# Fitting a helical minibinder to chloroplast ATP synthase subunit delta

The binder covers a mostly helical surface of the chloroplastic ATP synthase delta subunit from Cyanidioschyzon merolae, where methionine, phenylalanine, leucine and proline side chains lie among charged and polar ones. All structures and binding outcomes here are computational estimates, and none has been measured.

Target sequence: MKQKIVEPYAQALFRLKDDIDLTPLWEMARDSKFMQLLMNPSIPKEKKWQLFQPFDKLVQSWLEVIWKKKRMNLLAEICASYLELRKKKEGIVTVFVTSATPLTDTQTQQLEVQLTRMCQAKHLQCEYQVDAQLLAGLKIQMNGQLIDTSWQTQLKQLMKSLW

Starting binder: SRIRELFEDFIRFLRGWLRRLRRALAANDADEGQDEERKRRRRARLEKRIALVEKNLRAVRRLAREIA

Predicted structure:
């Protein structure tokens, strides 16, 4: 449900300009003290907007829309969604790897070499997580432009060969 | 007050962020193993972020004085 609300705002900005460095805004929006200031009703909107002055006018206009639709509580998620659109445009493939036990450096290195080969991505970004409830060796999930059907067989083979 | 505490905490966050960016810039400049063009691009990105955080810090301090 949140994603259905968040994605249109990110996509609207991305269609206007797809090369904005939103990382600084995302970092601010993740900070709880910033969000408490932004959402504090005792501070007039005009004063709150001084916090966004360093960002360019397109971003400020986009923030006005988010404010008017009362979605500022989702600002961090909206920024994250935009950053994911940029990663997809840049050919970054994000892979989430879940294992029952922490992977060794050797296992991680082998996995990343094989995933890079399989994806033919310009850049591979792996995120690792441990879930002791996992019964089989690895759970691999690719995000975004995850894969066409040709990769599903190769992923199954990779998972079997590592464990 | 609670608003004053929020401003002080956010200023502390911005100063910490600025320190991390400046350390990253120094590390980039000291890296002898990287391509010079890659170092130049990363330097430019870090400098832009530093300038943005410095502007934000000035704005937050000004706002805190106006409200306090």
């Amino acid at each position: 449900m949140k994603q259905k609300i968040v994605e249109p705002y990110a996509q609207a900005l991305f269609r206007l300009k797809d090369d904005i460095d939103l990382t600084p805004l995302w970092e601010m929006a993740r900070d709880s003290k910033f969000m408490q200031l932004l959402m504090n009703p005792s501070i007039p909107k005009e004063k709150k907007w001084q916090l966004f002055q360093p960002f360019d006018k397109l971003v400020q206009s986009w923030l006005e829309v988010i404010w008017k639709k009362k979605r500022m509580n989702l600002l961090a998620e909206i920024c994250a969604s935009y950053l994911e659109l940029r990663k997809k445009k840049e050919g970054i493939v994000t892979v989430f790897v879940t294992s029952a036990t922490p992977l060794t450096d050797t296992q991680t290195q082998q996995l990343e070499v094989q995933l890079t080969r399989m994806c033919q991505a310009k850049h591979l970004q792996c995120e690792y997580q441990v879930d002791a409830q996992l019964l089989a060796g690895l759970k691999i999930q690719m995000n975004g432009q995850l894969i066409d059907t040709s990769w599903q067989t190769q992923l199954k083979q990779l998972m079997k060969s590592l464990w | 007050s609670r608003i004053r505490e929020l401003f002080e905490d956010f200023i502390r966050f911005l100063r910490g962020w600025l320190r991390r960016l400046r350390r990253a810039l120094a590390a980039n400049d000291a890296d002898e193993g990287q391509d010079e063009e890659r170092k130049r691009r990363r330097r430019a990105r870090l400098e832009k972020r530093i300038a943005l955080v410095e502007k934000n810090l000035r704005a937050v301090r000004r706002l805190a004085r106006e409200i306090a």

The 68-residue binder meets this surface with two helices. Each round makes substitutions in the template, meaning the best design so far, and is judged against it.

## Round 1

Combining p.Leu6Thr in helix 1 with p.Ala59Ile in helix 2 is predicted to strengthen binding greatly. Ala59 only grazes the target's Gln50, whereas the larger Ile59 rests against both Gln50 and Pro54, plausibly filling spare room. Nearby, the binder's Arg62 gains a hydrogen bond to Gln50, and its Leu63 and Ile67 pick up packing on target Gln50 and Lys47, respectively.

Thr6 keeps the leucine's contact with target Leu37 and trades Gln36 for Lys33. The credit cannot be divided between the substitutions, and both enter the template.

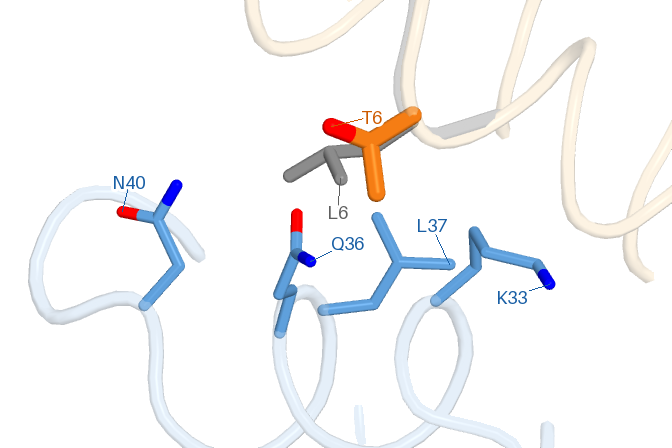
Close-up of p.Leu6Thr near target Lys33, Gln36 and Leu37, with the old side chain gray, the new one orange and target residues blue. In every panel, a dashed line is a polar contact in that particular model; the text goes by what most predictions agree on, which may be fewer bonds.

## Round 2

With p.Phe7Arg, p.Asp9Tyr, p.Phe10Asn and p.Ile59Thr, the design ranks far worse and has no reliable pose. In the template, binder Phe7 and Phe10 cover target Leu37, with Phe10 also on Phe34, while Asp9 lies against target Lys33. Putting charged or polar groups on that greasy patch is a likely cost, as is shortening Ile59. The template stands.

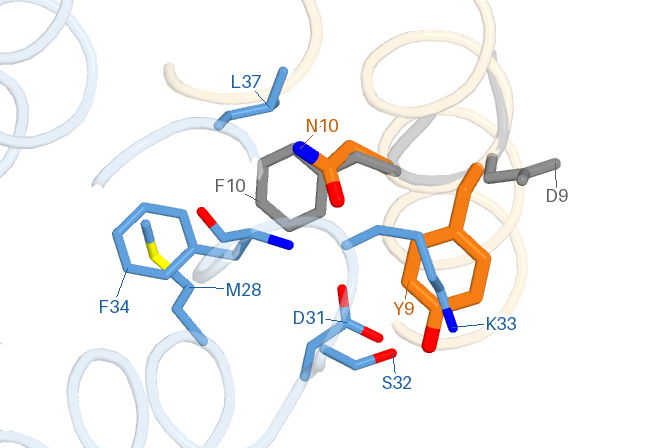
p.Phe10Asn and p.Asp9Tyr, laid onto the template's pose near target Lys33, Phe34 and Leu37.

## Round 3

The set p.Phe10Val, p.Phe13Tyr, p.Ile59Tyr and p.Arg62Ala is predicted to be severely damaging and is dropped. The binder cannot be placed with confidence, so any explanation rests on the old contacts. Valine offers less surface to target Phe34 and Leu37, tyrosine may crowd the spot by Gln50 and Pro54, and alanine cannot hydrogen-bond to Gln50 as the arginine does. The effect of adding a hydroxyl to binder Phe13, beside target Asp31, is unresolved.

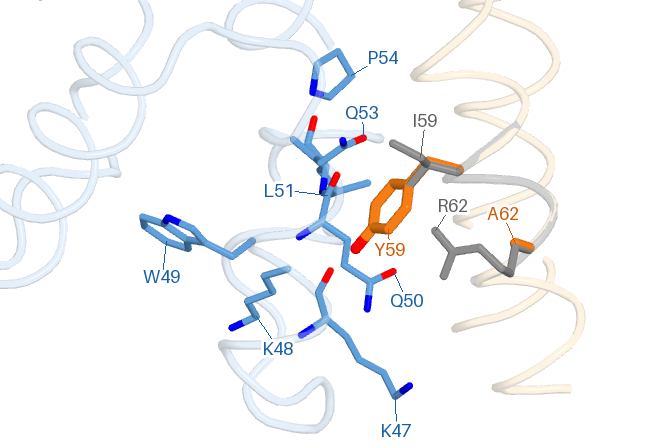
p.Ile59Tyr and p.Arg62Ala, overlaid on the template's pose around target Gln50, Leu51 and Pro54.

## Round 4

Pairing p.Ile3Ser with p.Asp9Trp scores far below the template, which stays. No convincing complex emerges. Binder Ile3 only brushes the target around Leu37 and Ile43, while Asp9 sits against target Lys33. Replacing a small acid with a bulky indole beside a lysine may be the larger problem, though the serine could also matter.

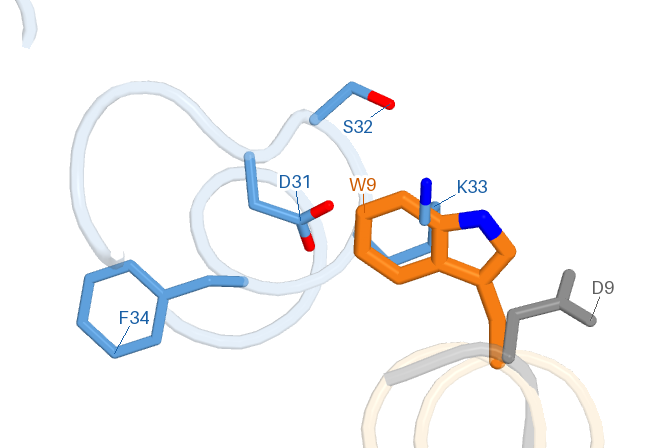
p.Asp9Trp, placed on the template's pose beside target Asp31, Lys33 and Phe34.

## Round 5

Two conservative substitutions, p.Ile59Leu and p.Leu63Met, come out far behind in the prediction. Leu59 loses target Pro54 and hardly reaches Gln50. Met63 keeps target Lys47 and Leu51 but lets go of Gln50. The binder also loses Arg62's hydrogen bond to Gln50 and Ile67's packing on Lys47.

New contacts from helix 1 to target Ile43 do not compensate. This stretch of helix 2 seems to need a particular shape as well as hydrophobicity, and the template keeps Ile59 and Leu63.

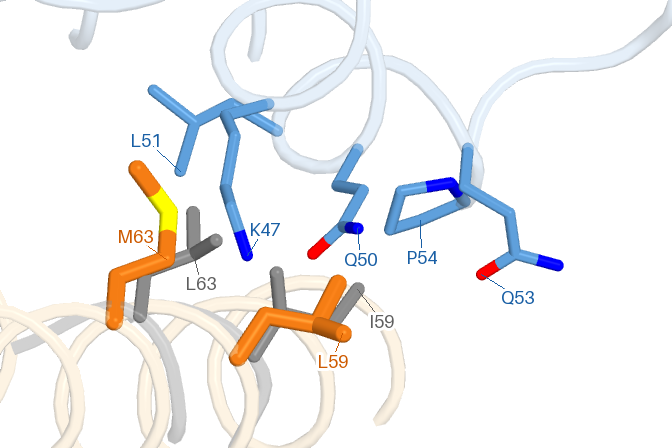
p.Leu63Met and p.Ile59Leu with target Lys47, Gln50, Leu51 and Pro54.

## Round 6

Introducing p.Arg49Gln and p.Lys55Glu into helix 2 is predicted to be advantageous. Arg49 forms a salt bridge with target Asp21 and leans on Thr23 and Pro24. Gln49 instead hydrogen-bonds to Asp21 and retains Pro24, while the binder's Arg45 takes over the salt bridge and hydrogen-bonds to Thr23. The shorter glutamine may leave room for that arrangement.

Glu55 lies on target Pro54 just as the lysine does, so the contacts reveal no role for the charge reversal. Both substitutions are carried forward.

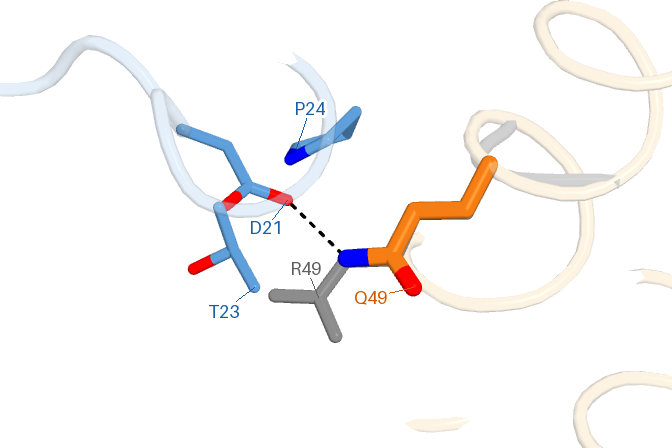
p.Arg49Gln next to target Asp21, Thr23 and Pro24.

## Round 7

Together, p.Phe13Arg and p.Leu52Glu are predicted to weaken binding sharply, leaving no trustworthy pose. Binder Leu52 normally nestles against target Pro24 and Phe55, neither of which offers a partner for a carboxylate. Arginine at 13 might seem suited to target Asp31, but it sacrifices the flat aromatic face. Neither substitution is kept.

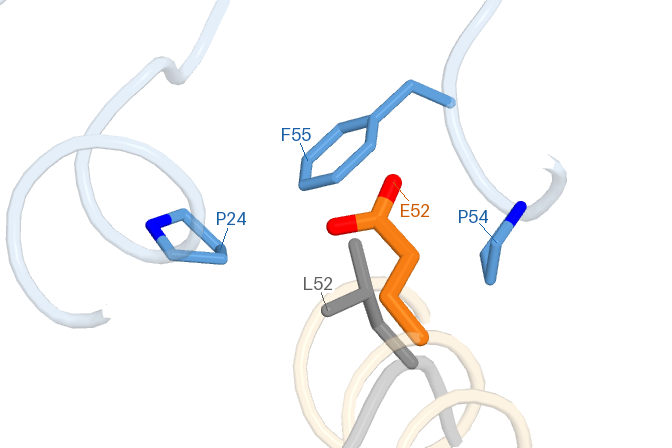
p.Leu52Glu among target Pro24, Pro54 and Phe55.

## Round 8

The pair p.Phe10Ile and p.Gln49His is predicted to be tolerated, ranking about level with the template. Ile10 holds on to target Phe34 and Leu37, losing Met28 and gaining Lys33. His49 reproduces the glutamine's hydrogen bond to target Asp21 and its packing on Pro24.

Position 10 apparently need not be aromatic, provided enough hydrophobic surface remains. With no clear gain, the template is unchanged.

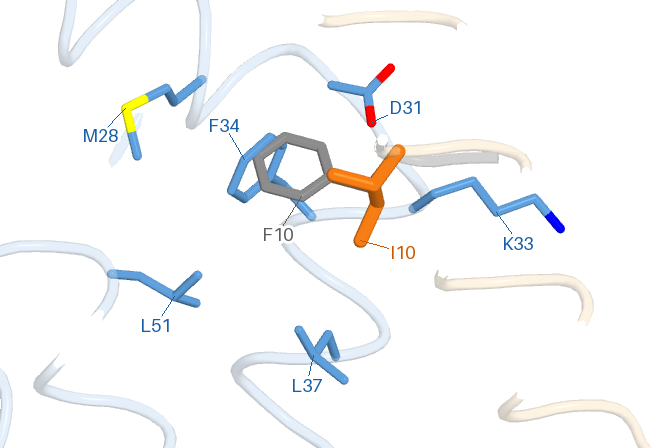
p.Phe10Ile with target Met28, Lys33, Phe34 and Leu37.

## Round 9

A variant carrying p.Phe7Trp and p.Arg45Met ranks far worse and is set aside. Trp7 keeps target Leu37 and also reaches Leu51, but Met45 gives up the arginine's salt bridge to target Asp21 and hydrogen bond to Thr23. Either the lost polar pairing or an awkward fit of the larger ring could be responsible. An added contact is no guarantee of a better design.

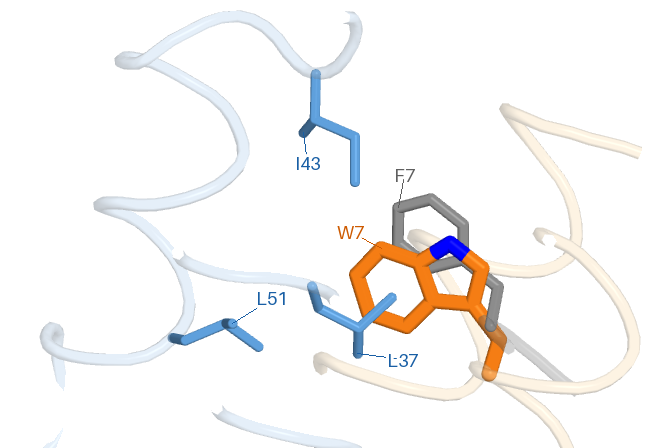
p.Phe7Trp near target Leu37, Ile43 and Leu51.

## Round 10

The prediction puts p.Phe7Leu with p.Gln49Phe far behind, without a dependable pose. Leucine may cover target Leu37 less well than the ring does. At binder position 49, arginine, glutamine and histidine all make polar bonds to target Asp21, which phenylalanine cannot do. The template is retained.

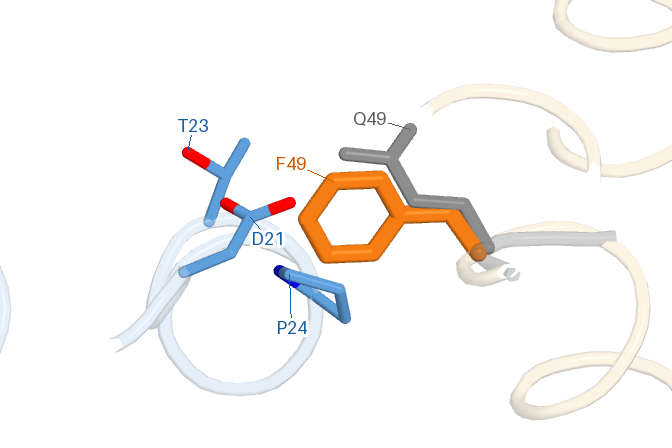
p.Gln49Phe, superimposed on the template's pose by target Asp21, Thr23 and Pro24.

## Round 11

Making p.Arg45Ile and p.Val60Leu is predicted to be highly damaging, and the template stays. The binder's placement becomes uncertain. Isoleucine cannot supply the arginine's bonds to target Asp21 and Thr23, and its branched side chain is less comfortable in a helix. Binder Val60 only skims target Leu51, so enlarging it might instead disturb the binder's own packing.

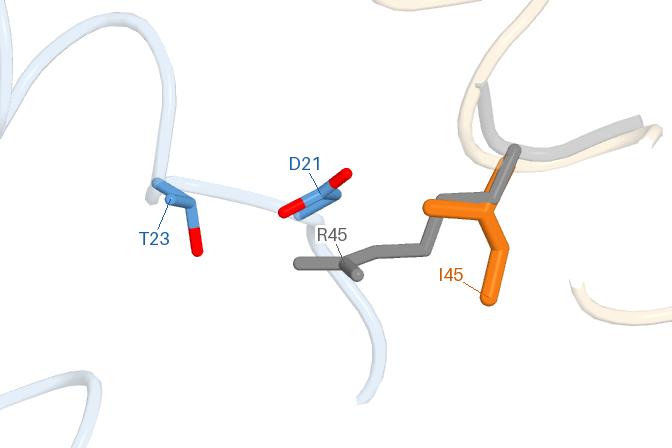
p.Arg45Ile, laid onto the template's pose beside target Asp21 and Thr23.

## Round 12

The combination p.Trp17Tyr, p.Lys48Arg, p.Asn56Ala and p.Arg61Gln scores above the template and replaces it. Tyr17 keeps the tryptophan's contacts with target Pro24 and Glu27 but releases Met28. Ala56 also leaves Met28 and just touches Pro54. Binder positions 48 and 61 make no lasting target contact before or after.

The smaller side chains may let helix 1 settle differently, since binder Phe13 now packs on target Glu27 and binder Arg20 forms a salt bridge with it. Arg45 loses its bonds to target Asp21 and Thr23, so these are dispensable in this setting. No single substitution can claim the gain.

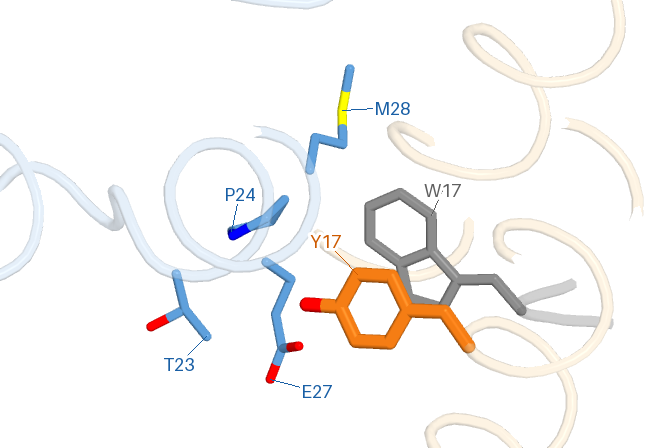
p.Trp17Tyr with target Pro24, Glu27 and Met28.

## Round 13

Shrinking two neighbors through p.Phe13Leu and p.Leu14Val ranks far worse, with no credible pose. In the template, binder Phe13 spans target Glu27, Met28 and Asp31, and Leu14 lightly touches Met28. The smaller pair probably covers this target helix poorly, and valine may also destabilize the binder's helix. Both are discarded.

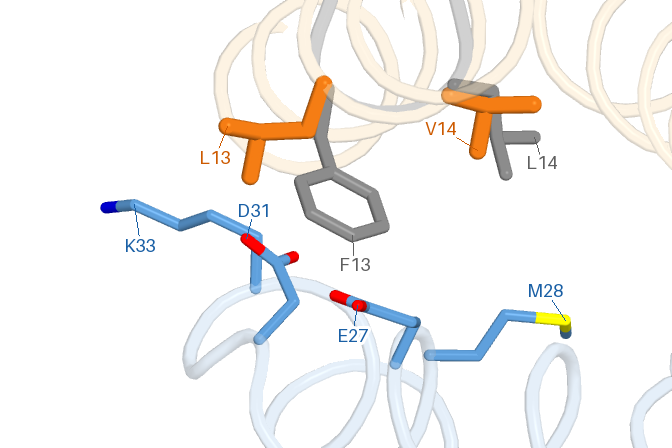
p.Phe13Leu and p.Leu14Val, overlaid on the template's pose near target Glu27, Met28 and Asp31.

## Round 14

When p.Phe13Leu is paired with p.Tyr17Glu, predicted binding weakens drastically and the pose is again unresolved. This removes both binder rings lying along the target from Pro24 to Asp31, and puts an acid near target Glu27, where repulsion is likely. The leucine is common to this round and the previous one, which casts suspicion on it without isolating it. The template holds.

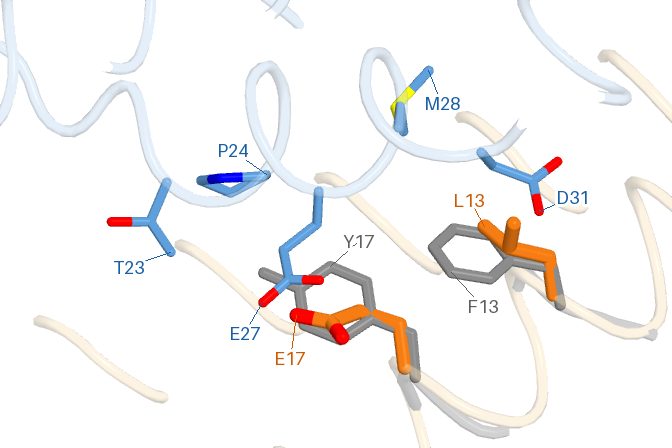
p.Phe13Leu and p.Tyr17Glu, placed on the template's pose along target Pro24, Glu27, Met28 and Asp31.

## Round 15

Applying p.Leu52Phe, p.Ile59Thr, p.Leu63Gly and p.Glu66Arg scores far below the template, which is kept. No firm binding position is found. Phenylalanine may overfill the site by target Pro24, Pro54 and Phe55, while threonine and glycine strip away packing around Gln50. Arginine turns Glu66's salt bridge with target Lys47 into a meeting of like charges. Any of these could contribute.

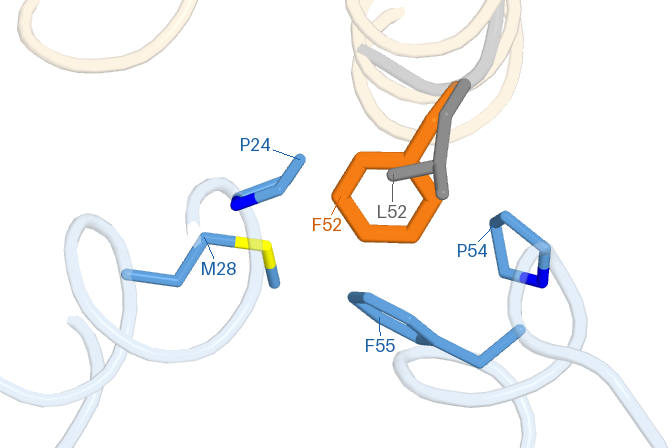
p.Leu52Phe, superimposed on the template's pose among target Pro24, Met28, Pro54 and Phe55.

## Round 16

The substitutions p.Arg20Lys and p.Ala56Tyr come out far behind in the prediction and are not adopted. Tyr56 looks well connected, packing on target Met28, Leu51, Pro54 and Phe55 and hydrogen-bonding to the Leu51 backbone. Lys20, however, fails to maintain the arginine's salt bridge to target Glu27. That loss, or strain from the bulky tyrosine, may outweigh the new contacts.

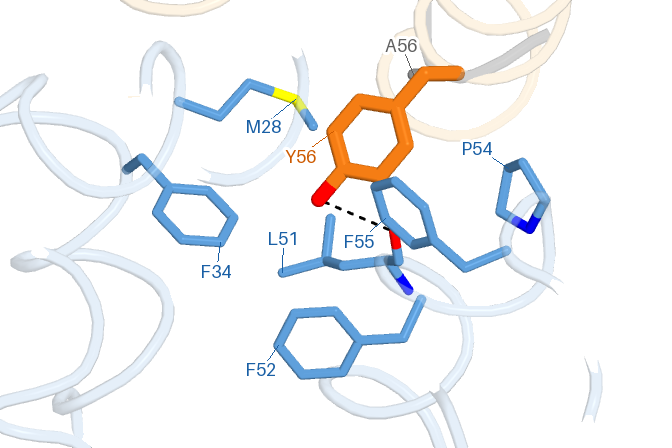
p.Ala56Tyr surrounded by target Met28, Leu51, Pro54 and Phe55.

## The resulting design and what the target wants

The best design is the template from round 12, which also carries the substitutions from rounds 1 and 6. It ranks far better than the start, and its interface is predicted with confidence.

Final binder: SRIRETFEDFIRFLRGYLRRLRRALAANDADEGQDEERKRRRRARLERQIALVEEALRIVQRLAREIA

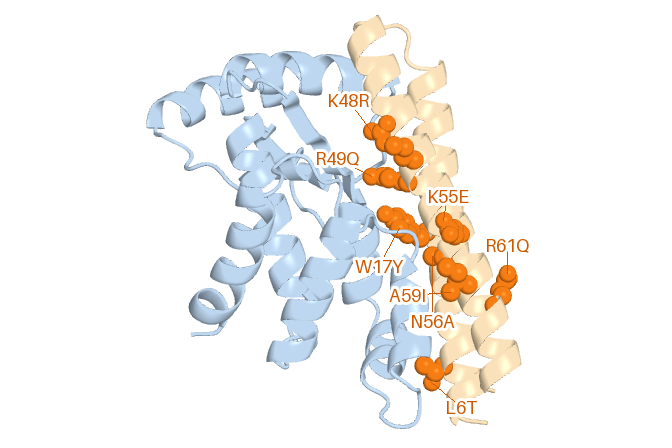
The final complex, with the target pale blue, the binder pale orange and side chains that differ from the start as orange spheres.

Substitutions always come in groups here, so preferences at single positions are inferences. On binder helix 1, the predictions favor Phe7 and a sizable hydrophobic residue at 10 (Phe or Ile) over the target's Leu37 and Phe34 patch, with Thr6 alongside. Phe13 and an aromatic at 17 cover the stretch from target Pro24 to Asp31.

On helix 2, they favor Leu52 against target Pro24, Pro54 and Phe55, a small residue at 56, and the specific shapes of Ile59 and Leu63 around target Gln50.

At the edges, the favored design pairs binder Asp9 with target Lys33, Arg20 with Glu27, Arg62 with Gln50 and Glu66 with Lys47. A hydrogen-bonding Gln or His at 49 suits target Asp21.

The predictions argue against charges on the hydrophobic patches, like charges facing each other, hydrophobic replacements at binder positions 45 and 49, and extra bulk at 7, 9 or 56, even where it adds contacts.